Designing a minibinder against an alphaproteobacterial carrier domain-containing protein

The target is a carrier domain-containing protein from Alphaproteobacteria: MRRAAVQRIAPRNGPRSRAGSVSPLDGGIFVTDNAQDIAKLKEEIIEVIASEGMVDRSKVTPDATIESLDLKSVDIVMILTALEEKFNVYIPMDGSLQEAKTVESLIDAIAEHIQKERETQ

The starting design is a 93-residue minibinder: DYERVERLFRENESARKLLEFVRNKRGPVSERQVEFIFDLVLALSDREILDIVEYMRENGNEEERRFFRGLGKAYFYMGDEDLLEFLRRALNQ

A model of the two together, with the target as the first chain:
Amino acid sequence: MRRAAVQRIAPRNGPRSRAGSVSPLDGGIFVTDNAQDIAKLKEEIIEVIASEGMVDRSKVTPDATIESLDLKSVDIVMILTALEEKFNVYIPMDGSLQEAKTVESLIDAIAEHIQKERETQ
Amino acid sequence: DYERVERLFRENESARKLLEFVRNKRGPVSERQVEFIFDLVLALSDREILDIVEYMRENGNEEERRFFRGLGKAYFYMGDEDLLEFLRRALNQ
């Protein structure tokens, strides 16, 4: 959740920049050379979705939905298990994964978990 | 503690049989074997499943880690029909 800092509509004496944890408006924090690494990571996730979900790679587009690809809960578990093995990480079935309805949101949630594991080692 | 899980494998028939089956299977499994494993899983408590999954994450071979990672997700987040289908797919990989 956002901090309560926003309603401290305090006078604008001090602009605020975030140190890696501040605001989503600072896209520059996320956009250094990491953009190429994130894109490569997401492509690897897409390949696993297609192979484990037995779906044509061409149908795995950002606007596709879990439902439109006919991915059942078992398919999702098999996909996550394969990704955990490939990247040697743990991916919990948390709310962001359970709430994902589009392929894009599923990929984003998975990539976020993998990035956190890479950053902590 | 891992000693608790090792004791579980010695003293709980369902846990022992589940582990022995996963370790000893050498190819595709029949639907009857899938149903047998399903019954073993359902005979274990939530705590026992969680303990086994955590143990295997650190101590299992590659096959055991793959199977029990998936089992942990399927057991806690899916209904029984989907859990059965998970077992069917996982035991035949």

The binder sits with its fifth and sixth helices against a helical stretch of the target. Binder Lys73, Tyr77, Met78 and Phe86 cover a nonpolar patch made of target Val74, Val77, Met78, Leu80 and Met93. Around it, binder Arg66, Arg69 and Arg89 form salt bridges with target Glu85, Glu84 and Asp75, respectively.

All structures here, and the binding outcomes drawn from them, are computed rather than measured. Each trial mutates the parent sequence, meaning the best design so far, and is compared with it.

1. How is binding affected by Gly70Ile/Asp82Phe? Prediction: Very negatively. Binder Gly70 grazes target Val77 and Thr81, and binder Asp82 grazes target Ser73 and Val74. The variant has no reliable placement on the target, perhaps because one or both bulky replacements lack room.

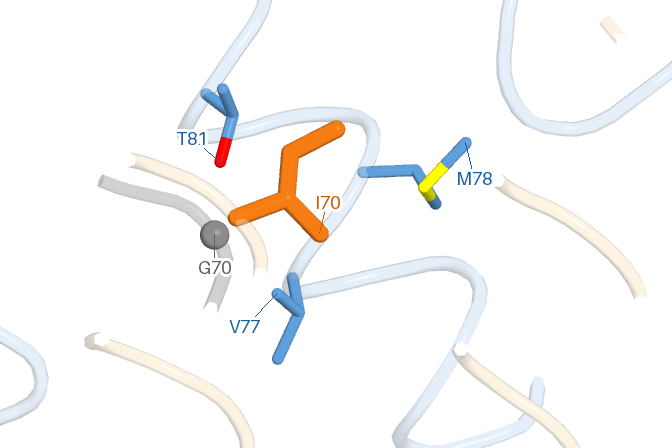
Gly70Ile near target Val77, Met78 and Thr81, with the old side chain gray, the new one orange and target residues blue. Each close-up shows one of several predicted models, with close polar atoms joined by dashes; the text counts only contacts that most of the models share.

2. Is binding diminished in the Tyr77Val/Met78Thr variant? Prediction: Yes, greatly. Binder Tyr77 rests on target Met93, and binder Met78 on target Ser73, Val74 and Val77. No convincing complex forms with the shorter, branched replacements, which may not reach this surface.

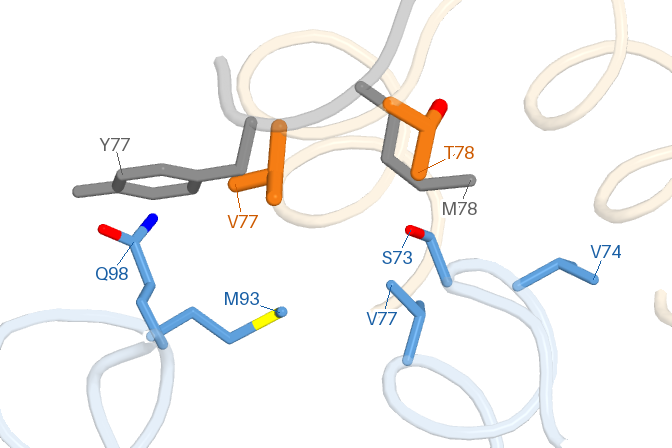
Tyr77Val/Met78Thr beside target Ser73, Val74, Val77, Met93 and Gln98.

3. Does Arg69Met/Ala74Gln/Tyr77Phe impair binding? Prediction: Yes, severely. Methionine cannot reproduce the salt bridge from binder Arg69 to target Glu84, glutamine adds polar bulk near target Val77, and the ring facing target Met93 loses its hydroxyl. The variant's position is uncertain, and the three effects cannot be separated.

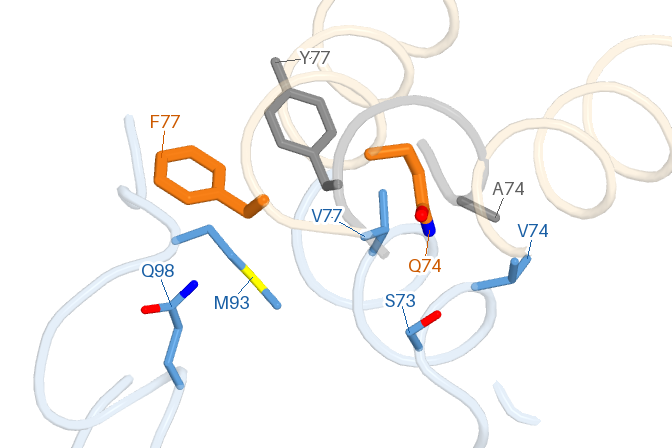
Ala74Gln/Tyr77Phe with target Ser73, Val74, Val77 and Met93.

4. Does Tyr77Phe/Met78Leu leave binding better or worse than in the parent sequence? Prediction: Far better. Binder Phe77 still meets target Met93, and binder Leu78 still covers target Ser73, Val74 and Val77, while binder Arg57 loses contact with target Tyr90. These contacts alone do not explain the gain, though more hydrophobic side chains plausibly suit this nonpolar patch. Both mutations are carried forward, with neither credited alone.

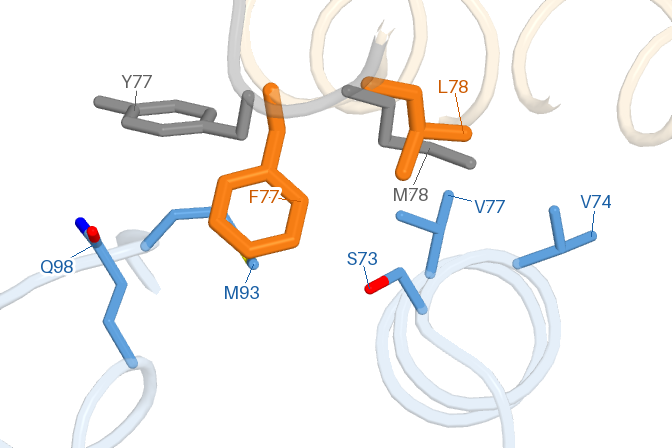
Tyr77Phe/Met78Leu beside target Ser73, Val74, Val77, Met93 and Gln98.

5. How is binding affected by Leu78Ala/Arg89Glu? Prediction: Very negatively. Alanine removes most of the side chain covering target Val74 and Val77. Binder Arg89 pairs with target Asp75 and hydrogen-bonds to the backbone of target Glu52, so glutamate there probably meets repulsion. No dependable binding arrangement emerges.

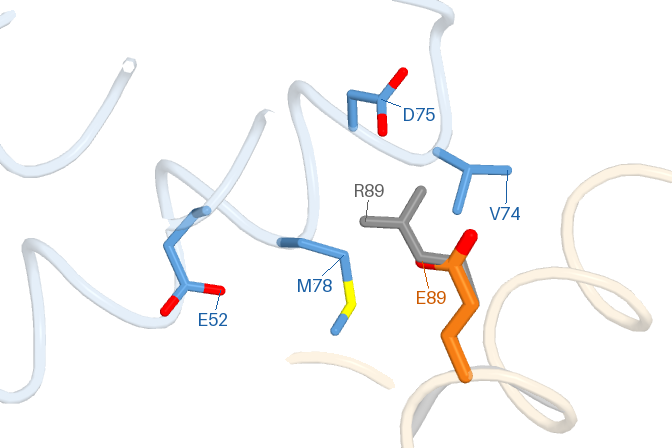
Arg89Glu, overlaid on the parent's pose, with target Glu52, Val74, Asp75 and Met78.

6. Is binding diminished in the Gly70Trp/Lys73Leu/Ala74Leu variant? Prediction: Yes, sharply. Binder Lys73 lies against target Val77, Leu80 and Met93, while its amine engages target Glu84 and the backbone of target Ile91. Leucine can make neither polar bond, and the other two mutations may crowd target Val77. The variant cannot be placed with confidence.

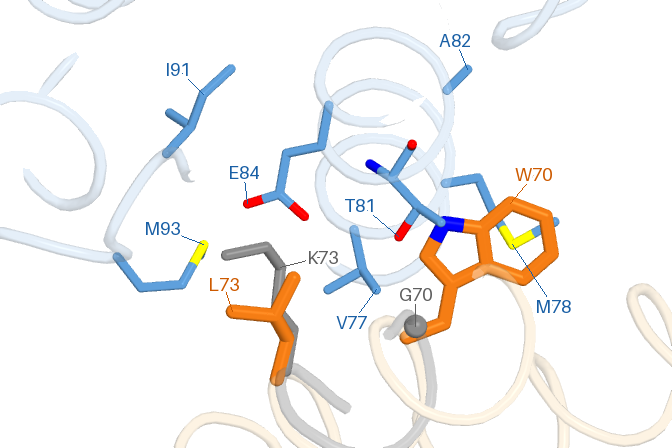
Gly70Trp/Lys73Leu, overlaid on the parent's pose, with target Val77, Thr81, Glu84, Ile91 and Met93.

7. Does Arg32Asp/Gly72Ala/Leu78Gly impair binding? Prediction: Yes, badly. No clear docking position remains. Binder Arg32 and Gly72 have no lasting target contacts, so the likeliest cause is removal of the leucine covering target Ser73, Val74 and Val77, although effects on the binder's fold are possible.

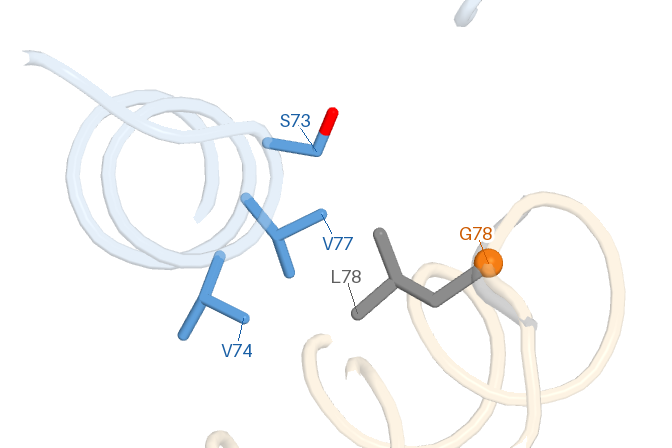
Leu78Gly, overlaid on the parent's pose, with target Ser73, Val74 and Val77.

8. Does Arg66Phe/Asp82Glu/Arg89Glu leave binding better or worse? Prediction: Far worse. The binder gives up the arginines that pair with target Glu85 and Asp75, and lengthens an acidic side chain beside target Val74. The complex is poorly defined, as might follow from making the binder more negative opposite acidic residues.

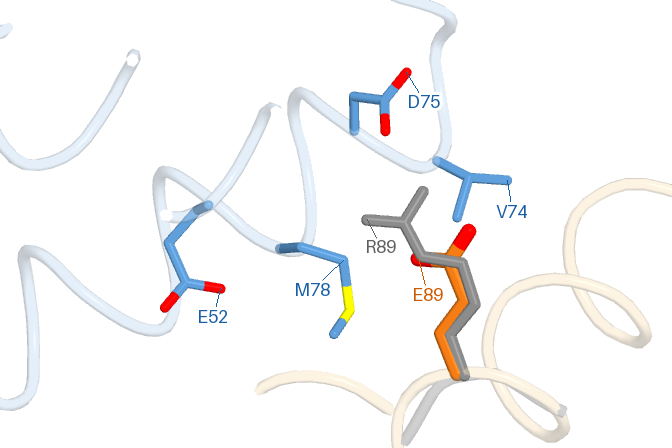
Arg89Glu, superimposed on the parent's pose, near target Glu52, Val74, Asp75 and Met78.

9. How is binding affected by Asp82Asn/Phe86Asp? Prediction: Very negatively. Binder Asp82 touches target Val74, and binder Phe86 presses against target Val77 and Met78. The variant finds no reliable fit. Burying a carboxylate in place of the ring is probably costlier than the milder change to asparagine.

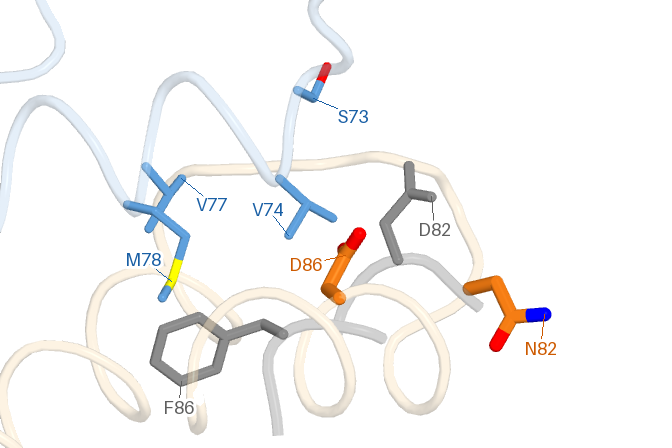
Asp82Asn/Phe86Asp, overlaid on the parent's pose, with target Ser73, Val74, Val77 and Met78.

10. Is binding diminished in the Glu62Phe/Arg89Thr variant? Prediction: Yes, diminished. Binder Phe62 rests against target Glu85, removing a close approach of like charges. However, binder Thr89 only brushes target Met78, lacking arginine's bonds to target Asp75 and Glu52 and its contact with target Val74. That loss seems to outweigh any relief.

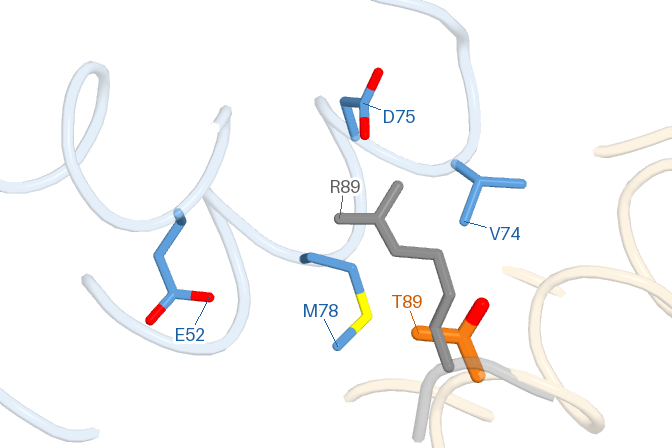
Arg89Thr with target Glu52, Val74, Asp75 and Met78.

11. Does Leu78Phe/Glu85His/Phe86His impair binding? Prediction: Yes, severely. The three original residues together cover target Ser73, Val74, Val77 and Met78, and no trustworthy complex appears without them. A bulkier residue at binder position 78 and a more polar ring at 86 may both suit that surface poorly.

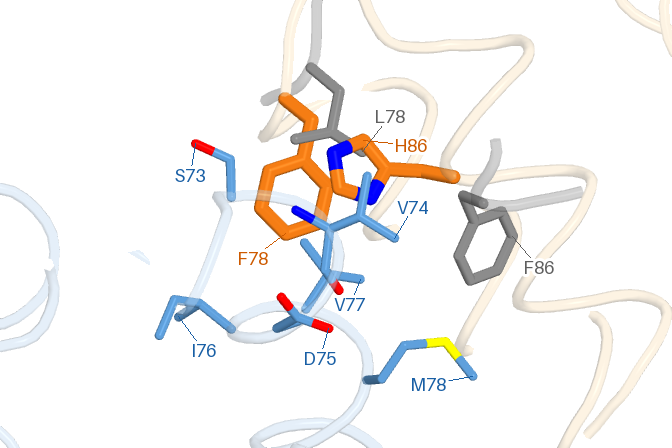
Leu78Phe/Phe86His, overlaid on the parent's pose, with target Ser73 through Met78.

12. Does Glu62Gln/Lys73Arg/Phe77Met leave binding better or worse? Prediction: Worse. The binder shifts, and its Arg73 keeps the bonds to target Glu84 and Ile91 but loses lysine's contact with target Met93. Binder Met77 touches target Val77 and Met93, while binder Gln62 skims target Glu85. Keeping the polar bonds is apparently not enough when side-chain shapes change.

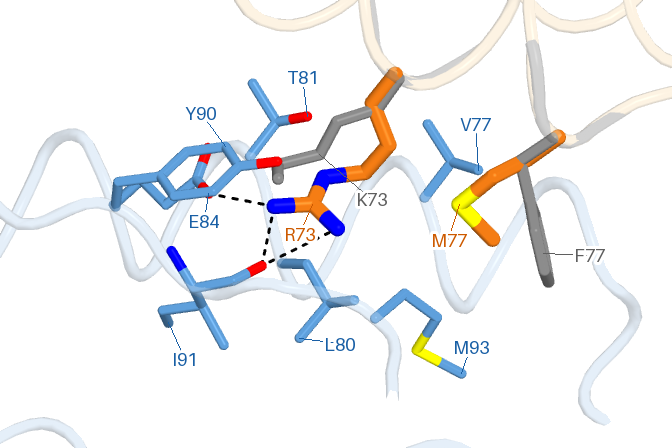
Lys73Arg/Phe77Met near target Val77, Leu80, Glu84, Ile91 and Met93, with the parent overlaid on the new pose.

13. How is binding affected by Arg32Glu/Leu42Met/Ala90Ile? Prediction: Positively. Unlike leucine, binder Met42 engages the target, lying against its Arg2 and sharing a backbone-to-backbone hydrogen bond with its Met1. Binder Ile90 grazes target Met78 and Thr81, and binder Glu32 makes no lasting contact. Binder Arg57 and Arg66 gain packing against target Tyr90 and Glu85, respectively, while binder Arg69 loses its contact with target Thr81 and salt bridge to target Glu84. The wider interface may explain the gain, but no mutation is isolated. All three are carried forward.

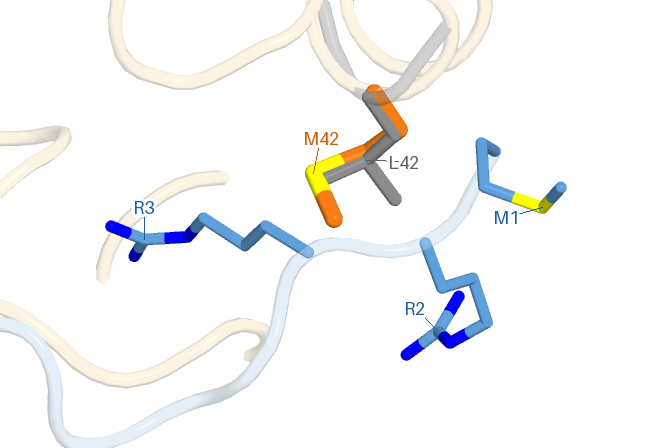
Leu42Met near target Met1, Arg2 and Arg3, with the parent overlaid on the new pose.

14. Is binding diminished in the Ser14Ala/Glu54Asp/Leu78Phe variant? Prediction: Yes, diminished. Binder positions 14 and 54 make no consistent contact, and binder Phe78 meets the same residues as leucine. Binder Asp82 and Arg89 gain contact with target Val74, while binder Arg66 stops packing against target Glu85. The contacts offer no clear explanation.

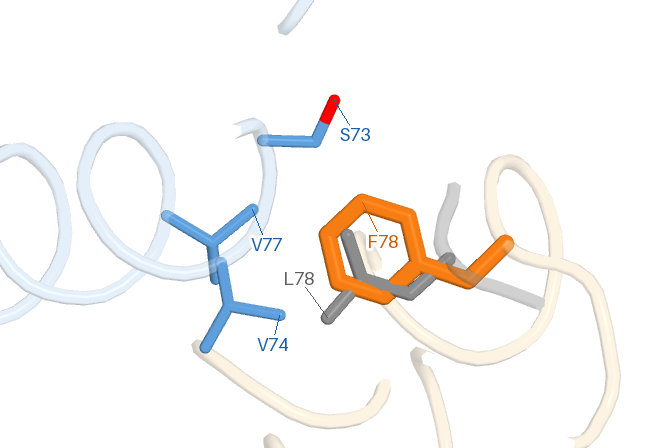
Leu78Phe with target Ser73, Val74 and Val77.

15. Does Arg66Lys/Gly70Thr impair binding? Prediction: Yes, greatly. Despite keeping the charge, binder Lys66 hardly reaches target Glu85, and the salt bridge disappears. Binder Thr70 presses on target Thr81, which glycine only grazes, and may wedge the helices apart. Binder Arg57 also loses target Tyr90, and binder Arg89 its hydrogen bond to target Glu52.

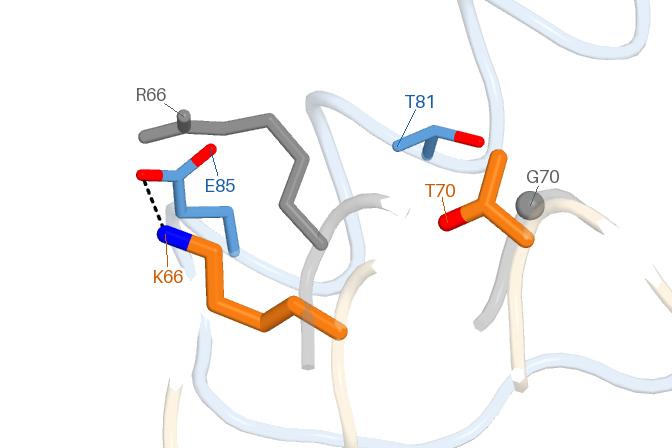
Arg66Lys/Gly70Thr with target Thr81 and Glu85.

16. Does Arg66Asn/Leu78Glu leave binding better or worse? Prediction: Far worse. Asparagine cannot form arginine's salt bridge with target Glu85, and glutamate brings a charge to where leucine covers target Val74 and Val77. Either could explain why the variant has no convincing placement.

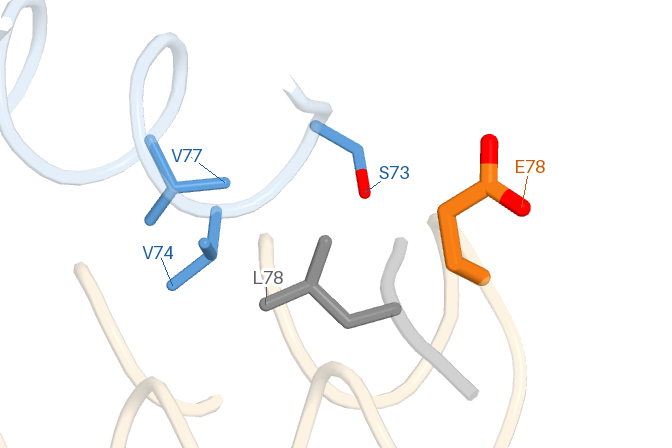
Leu78Glu with target Ser73, Val74 and Val77.

17. How is binding affected by Glu32Arg/Leu50Gln/Phe86Trp? Prediction: Negatively. Binder Trp86 keeps target Val77 and Met78 and adds target Val74, which binder Asp82 and Arg89 now also reach. Binder position 50 loses a faint contact with target Ile9, binder Arg66 packs against target Glu85 no longer, and binder position 32 still has no steady partner. The cause is unclear, but extra contacts need not mean a better fit.

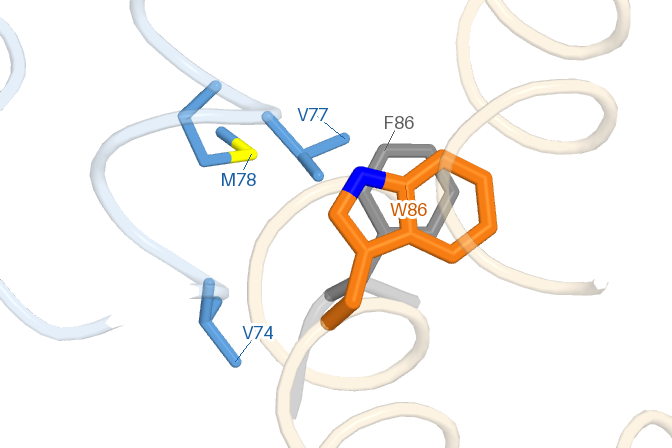
Phe86Trp with target Val74, Val77 and Met78.

18. Is binding diminished in the Leu44Glu/Tyr75Gln/Arg89Tyr variant? Prediction: Yes, sharply. Binder Gln75 loses tyrosine's contact with target Arg3, and binder Tyr89 hydrogen-bonds to target Glu52 but cannot form the salt bridge with target Asp75. Binder position 44 has no regular contact either way. The binder shifts, its Phe86 leaving target Met78 as its Arg69 reaches target Val89 and Tyr90. The new contacts apparently fail to compensate.

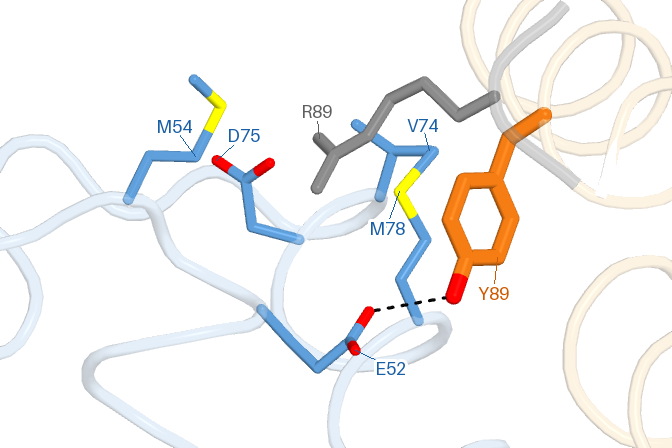
Arg89Tyr with target Glu52, Met54, Val74, Asp75 and Met78.

19. Does Arg69Asn/Ala74Glu/Phe86Met impair binding? Prediction: Yes, severely. Asparagine may be too short to follow binder Arg69 to target Glu84 and Asn88. Glutamate puts a charge beside target Val77, and methionine replaces the ring lying on target Val77 and Met78. With no reliable complex, their contributions remain uncertain.

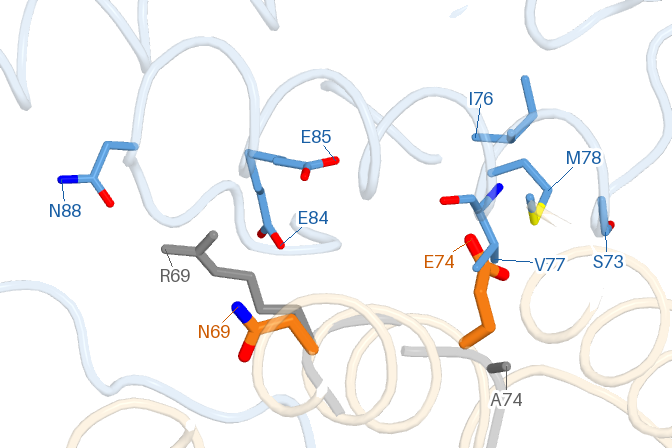
Arg69Asn/Ala74Glu, overlaid on the parent's pose, with target Ser73, Val77, Glu84 and Asn88.

The best design comes from trial 13 and is predicted to bind far better than the starting design: DYERVERLFRENESARKLLEFVRNKRGPVSEEQVEFIFDLVMALSDREILDIVEYMRENGNEEERRFFRGLGKAYFFLGDEDLLEFLRRILNQ

It carries Arg32Glu/Leu42Met/Tyr77Phe/Met78Leu/Ala90Ile, and its interface is modelled with confidence.

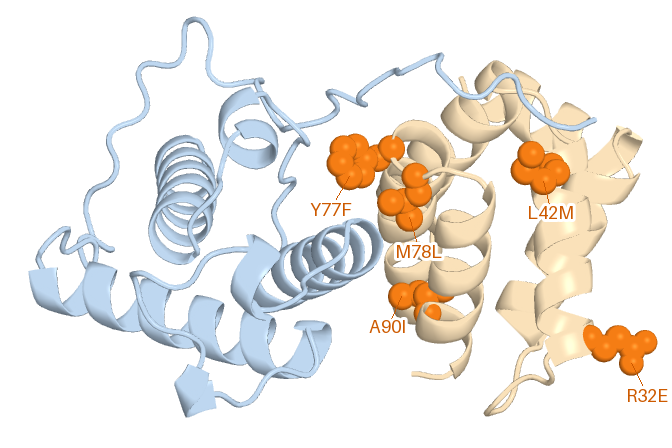
The whole final complex, with the target pale blue, the binder pale orange and side chains that differ from the start as orange spheres.

Against this target, the predictions favor a closely fitted hydrophobic center bordered by positive charges. In the center, they favor binder Phe77 against target Met93, binder Leu78 over target Ser73, Val74 and Val77, and binder Phe86 on target Val77 and Met78. At the border, they favor binder Arg66, Lys73 and Arg89, whose long side chains both pack and form salt bridges, pairing with target Glu85, Glu84 and Asp75, respectively. Reaching the target's N-terminal loop may also help, as binder Met42, Tyr75, Phe76 and Asp80 do in the best design.

The predictions disfavor enlarging binder Gly70 or Ala74, putting small, charged or aromatic residues at binder position 78, and replacing binder Phe86 or Arg89. Even variants that swap lysine and arginine at binder positions 66 or 73 fare worse. Because every trial combines mutations, these preferences are inferred from recurring patterns.